# Designing a minibinder for a Pedobacter beta-helix protein

The site posed a problem of mixed chemistry. Its loops presented aromatic and aliphatic side chains alongside an aspartate and exposed backbone groups, so a binder had to cover greasy surface without leaving polar atoms unpaired. The target was a right-handed parallel beta-helix repeat-containing protein from Pedobacter, possibly a single domain of it.

Target sequence: MISNPDITITAYQAKEILDDGGPLINYRIEGSLEIDSGCDWEKVVLIENCIIENLKCVMVYFQKSVTVKNCHLKDAAFSFSYFVGGLIIENCIFDSYLDFQSGGHNDVASISFRNNHFMDFVNFFDCWFTGELILENNTFEKGSNICSKGQLISFDLPVQSSDNIGDLSLESECRL

Starting minibinder: LKKKKAPRKIPFNYLDLGGEIGHIEVTLVEGELDESIEDVREELKDNKAAADNVVDKVIYAYNVFVSL

Co-folded model of the target and the binder:
Amino acid sequence: MISNPDITITAYQAKEILDDGGPLINYRIEGSLEIDSGCDWEKVVLIENCIIENLKCVMVYFQKSVTVKNCHLKDAAFSFSYFVGGLIIENCIFDSYLDFQSGGHNDVASISFRNNHFMDFVNFFDCWFTGELILENNTFEKGSNICSKGQLISFDLPVQSSDNIGDLSLESECRL
Amino acid sequence: LKKKKAPRKIPFNYLDLGGEIGHIEVTLVEGELDESIEDVREELKDNKAAADNVVDKVIYAYNVFVSL
């Protein structure tokens, strides 16, 4: 359950918290929260019970765990991002197209999506999941390509998919 | 002046001649897109369809890389 956070911070203030390794808990985050690309991100990321205008994690190599729980995100992107320390997205609402393309790389940790509501298409084109991938009790209102054979998605382990709603075998619109 | 970006290694998936998914690692270096394209075409010279597909993805990823 997402409670209404009553403290509003800017994306700049949120980024300062993440830079210090601190969690983002119970905030409304305005603006575009952008995690620095082109470098390894060495801090744990915990975002819980937040309303976020935009979370941009493009071409980021997360070396520690990333957890996004009980959040409502109006917009987000994770293209070309690696989750070496694992990814948990749980009990979240994503309003917009969500791009994971060309990511994954979770050698020693799982990537899990549980109890989420994805309002628009979720793209996994060209992903390589080197570790466990779990999709449980999610609603994909406009589907996903995660189970499509024509999308160059590589799995080192079988996907653990259960109780999801929506068509998971769609083809993405290429964003080239 | 913007700081020059450190090189970024990206593994791309492709469809090999046996119908399985192969992987090719490409290093993106600012100002060296043509070199990266030539490396892909040499490594996948026996699989033109895969080479063309990876080159398209490299160009897209490079434009993302230099825009960050």

All structures and outcomes here were computed, and none was tested by experiment. Each round mutated the 68-residue binder and compared the result with the reference, the best design up to that point.

## Round 1: I10R/N13H

For the I10R/N13H variant, predicted affinity declined sharply, and the reference stayed. In the binder's first strand, I10 had packed on target M59, while N13 had hydrogen-bonded to target D126, C127 and L152. The variant gave no reliable bound model. A charge against methionine or a ring in asparagine's close polar setting could each be costly, but the two were not separated.

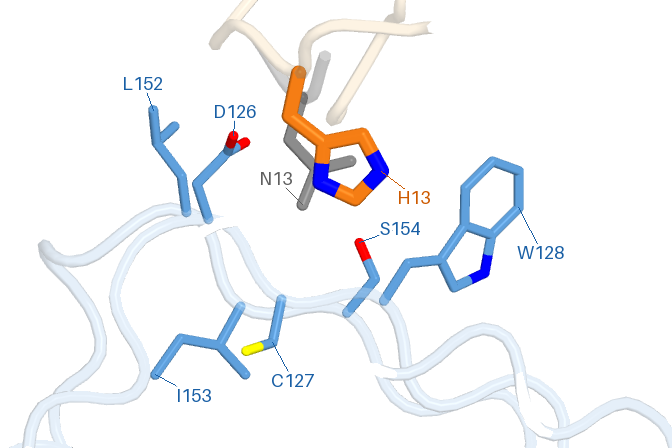
N13H near target D126, C127 and L152, with the old side chain gray, the new one orange and target residues blue. In every panel, a dashed line is a polar contact in that particular model; a bond that most other predictions lack is treated as absent in the text.

## Round 2: N53S

With N53S, the modelled interaction was reinforced, and this variant became the reference. N53, in the binder's second helix, had only grazed target L152, and the smaller serine made no lasting contact. Elsewhere, binder P11 gained packing on target Y82. The binder may have settled differently, but the contacts offered no direct explanation.

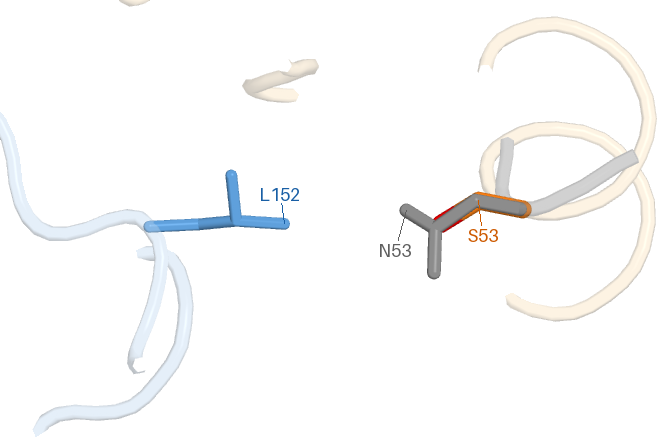
N53S and target L152.

## Round 3: K4L/K57R

The K4L/K57R mutant showed enhanced predicted binding, and both mutations were carried forward. Binder position 4, in a loop, had no stable target contact as either residue. In the second helix, arginine kept the lysine's packing on target F125 and D126 and its salt bridge to D126. Binder N13 also gained packing on target L152. Arginine's flat guanidinium group suits a carboxylate beside an aromatic ring, but neither mutation could be credited alone.

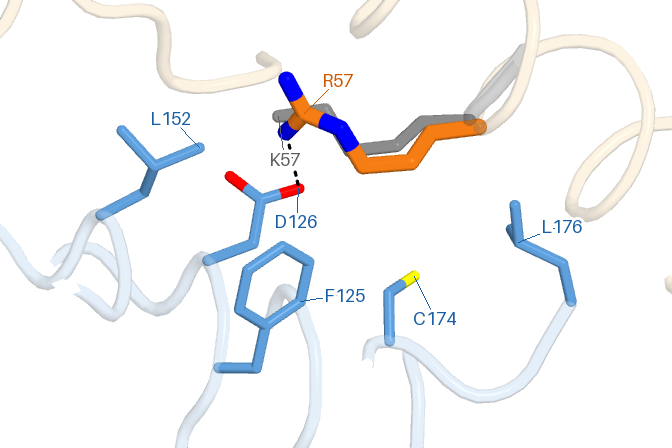
K57R with target F125, D126 and nearby residues.

## Round 4: P11I

Once P11I was introduced, the reference was outperformed as a predicted binder, and the variant replaced it. Isoleucine preserved the proline's packing on target H105 and W128 and added a hydrogen bond from the first strand's backbone to target Y82. Proline lacks an amide hydrogen and restricts the backbone, so removing it plausibly allowed that bond.

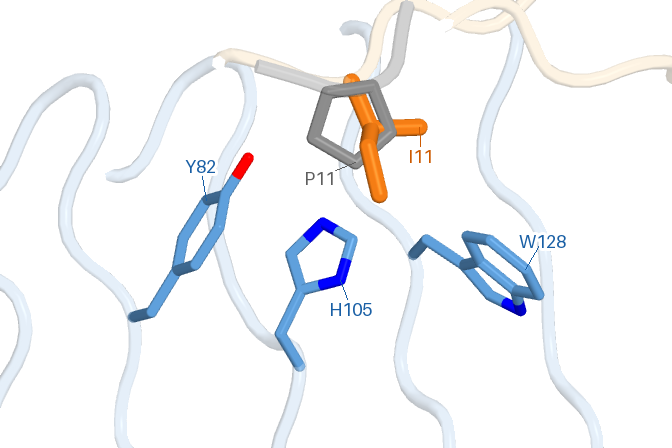
P11I with target Y82, H105 and W128.

## Round 5: K9F

Taken on its own, K9F appeared binding-neutral in the prediction and was not kept. This first-strand position retained its backbone hydrogen bond to target Y61 and added one to Y82, while binder R8 lost its bond to the backbone of target G38. Position 9 bonded through its main chain, which may explain why such different side chains fared alike.

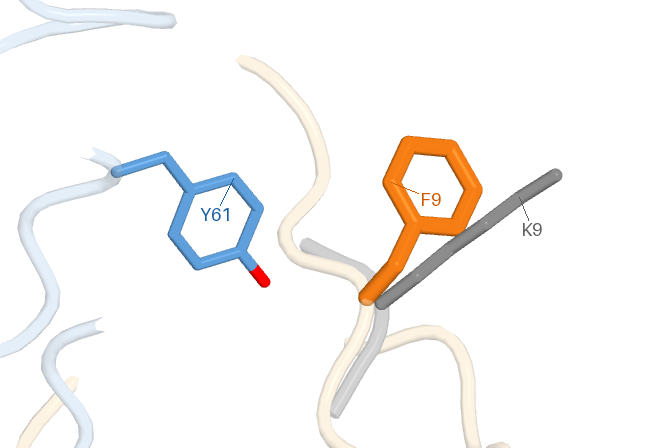
K9F and target Y61.

## Round 6: I11L

For the I11L variant, computed affinity held steady, and I11 remained. Leucine made the same backbone bond to target Y82 and packed on the same H105 and W128 rings. The branching point of the aliphatic side chain seemed to matter little.

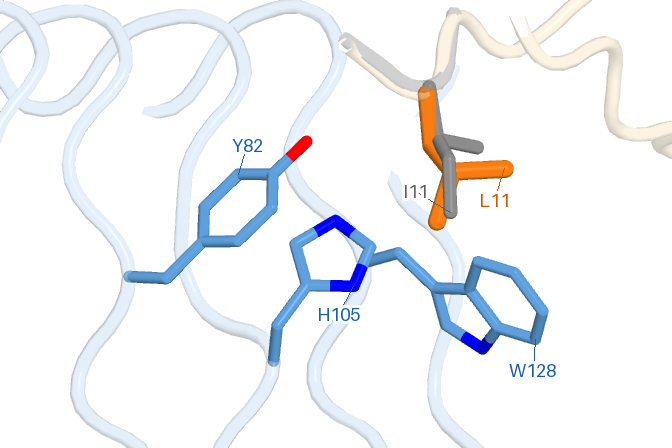
I11L with target Y82, H105 and W128.

## Round 7: R57H

R57H left the strength of the modelled interaction undisturbed, so R57 stayed. Histidine gave up the salt bridge to target D126 but still packed on F125 and D126, reached F80, Q101 and L176, and hydrogen-bonded to Q101 and S102. Binder N13 gained a bond to the backbone of target D126. The new contacts may have offset the lost charge pair.

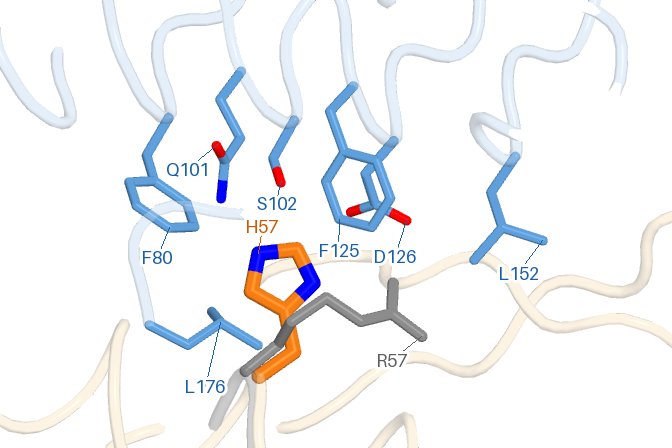
R57H among target F80, Q101, S102, F125, D126 and L176.

## Round 8: L68M

The L68M mutant preserved predicted binding and was not adopted. At the binder's C-terminus, leucine had packed on target S37, V58 and M59, whereas the unbranched methionine touched only M59. The contacts with S37 and V58 therefore seemed to contribute little.

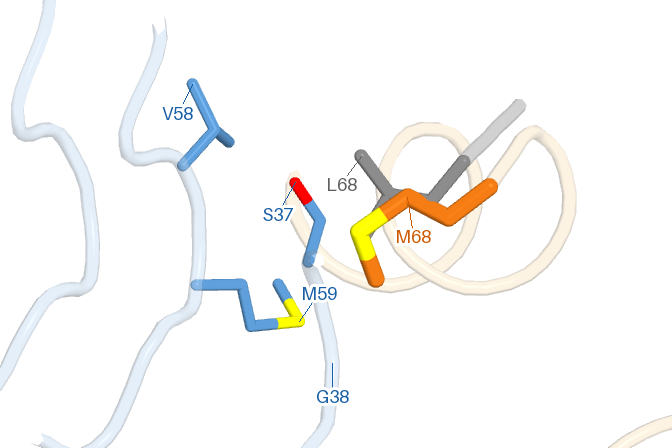
L68M with target S37, V58 and M59.

## Round 9: Y60A

With Y60A in place, the reference was matched as a predicted binder and was retained. Removing the ring from the second helix lost packing on target F80, although alanine still touched L176. Binder R8 and R57 also stopped packing on target G38 and D126, respectively. The tyrosine appeared dispensable, and the contacts did not explain why these losses were tolerated.

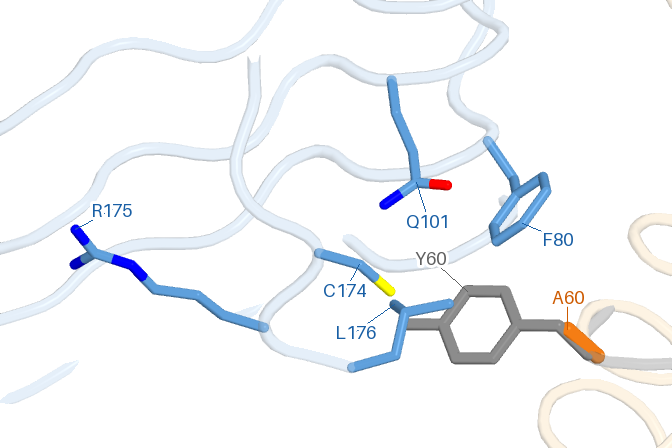
Y60A near target F80 and L176.

## Round 10: L15Y

By itself, L15Y appeared neutral for computed binding and was set aside. Leucine, in the first strand, had only brushed target L152. Tyrosine packed on target G150 and L152 and hydrogen-bonded to the backbone of both, while binder R8 lost packing on target G38. The new bonds may merely have replaced bonds to water.

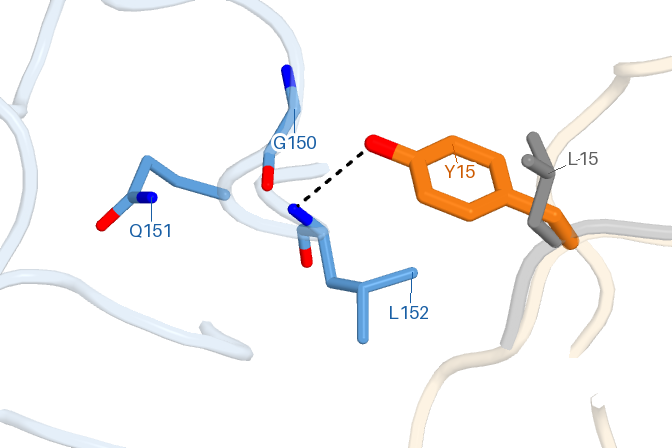
L15Y with target G150, Q151 and L152.

## Round 11: I21L

For the I21L variant, predicted affinity stayed level, and the reference was unchanged. Both isomers packed from the binder's second strand onto target L152 and S154, though binder N13 lost packing on target D126. A similar nonpolar volume apparently covered this patch equally well.

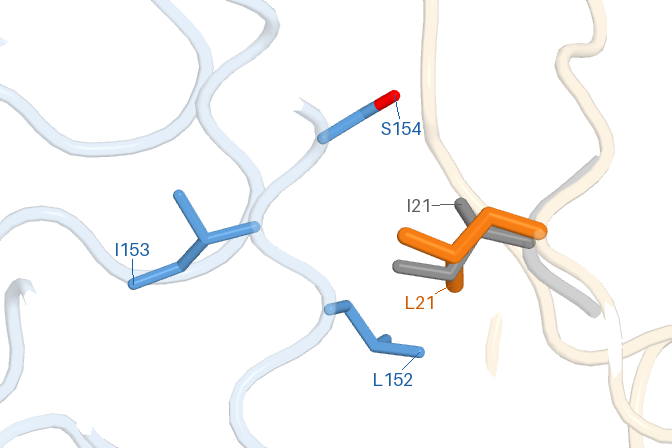
I21L with target L152, I153 and S154.

## Round 12: H23F

After H23F, the modelled interaction was about as strong as before, and H23 was kept. Either ring packed from the second strand onto target W128, suggesting that a flat face mattered more than histidine's nitrogens. Binder R8 and N13 lost packing on target G38 and D126, respectively, without evident cost.

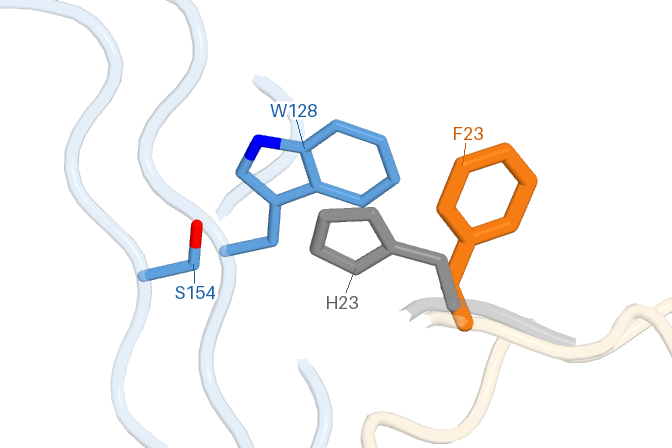
H23F with target W128 and S154.

## Round 13: I11P/F65L

The I11P/F65L mutant showed diminished predicted binding and was discarded. Proline still packed on target H105 and W128, but the backbone bond to Y82 disappeared. In the second helix, leucine kept the phenylalanine's contact with target M59. Binder I10 lost its packing on target M59, as did N13 on target D126. Round 4 made proline the likely cause, although F65L was never tried alone and may have contributed.

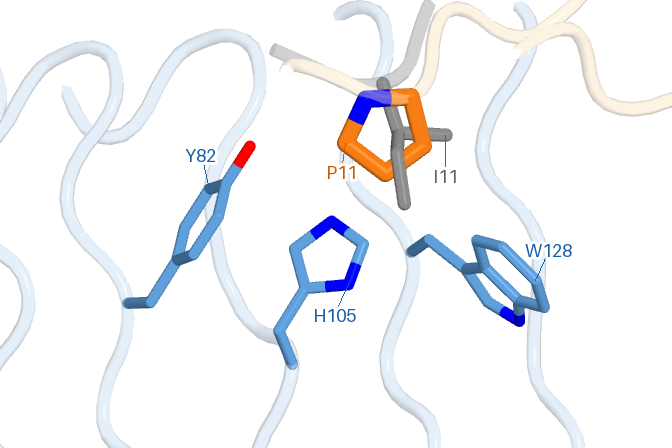
I11P with target Y82, H105 and W128.

## Round 14: K9R/I11V

With K9R/I11V applied, predicted binding matched that of the reference, and neither mutation was carried forward. Arginine kept the backbone bond to target Y61. The smaller valine kept the backbone bond to target Y82 and the packing on H105 and W128, while binder R57 lost packing on target D126. This fitted the idea that the strand's backbone bonds mattered more than its exact side chains at these two positions.

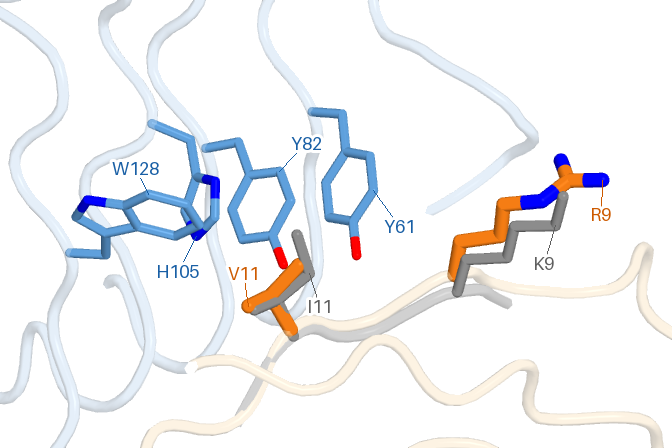
K9R/I11V with target Y61, Y82, H105 and W128.

## Round 15: L15F

Taken alone, L15F appeared to leave predicted binding unchanged, so L15 stayed. Phenylalanine extended leucine's slight contact into packing on target G150 and L152, without tyrosine's hydrogen bonds. Both rings performed like leucine, suggesting that covering this patch offered little.

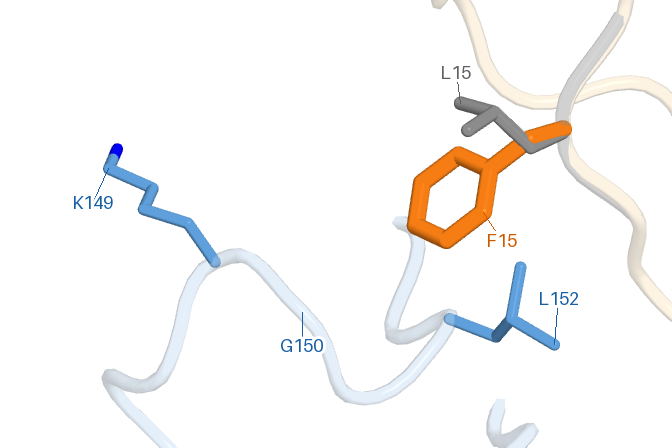
L15F with target K149, G150 and L152.

## The best design

The best design came from round 4 and carried K4L/P11I/N53S/K57R. It was predicted to bind far better than the starting design, with a confidently modelled interface.

Final sequence: LKKLKAPRKIIFNYLDLGGEIGHIEVTLVEGELDESIEDVREELKDNKAAADSVVDRVIYAYNVFVSL

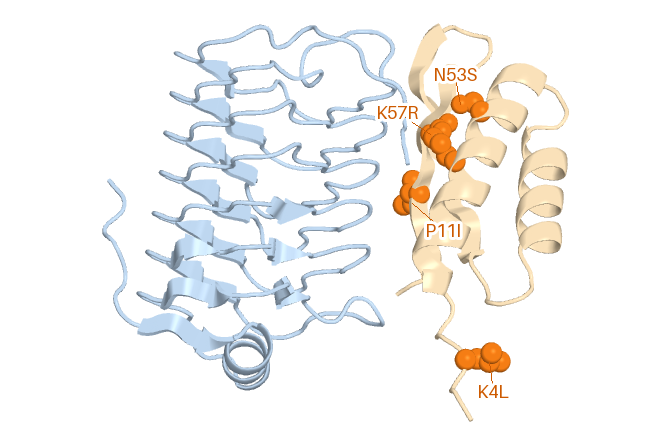
The final complex, with the target pale blue, the binder pale orange and the side chains that differ from the start as orange spheres.

## What the target wanted from a binder

The predictions favored a first strand that hydrogen-bonded to the target's loops. Binder R8 bonded to the backbone of target G38 and M59, and the backbone at binder positions 9 and 11 bonded to target Y61 and Y82. Position 9 accepted lysine, arginine or phenylalanine, while position 11 suited isoleucine, leucine or valine against target H105 and W128. Binder N13 supplied a compact polar link to target D126, C127 and L152.

Nonpolar packing surrounded these bonds. Binder I10, V64, F65 and L68 covered target M59, and binder I10, Y60 and A61 met target F80, though the Y60 ring was optional. Binder position 21 took either aliphatic isomer against target L152, and position 23 took either ring tested against target W128. Beside target F125 and D126, binder position 57 worked as a salt-bridging arginine or a hydrogen-bonding histidine. Serine was preferred to asparagine at binder position 53, for unclear reasons.

The predictions argued against proline at binder position 11 and against combining arginine at 10 with histidine at 13. Extra contacts from an aromatic ring at 15 brought no predicted gain.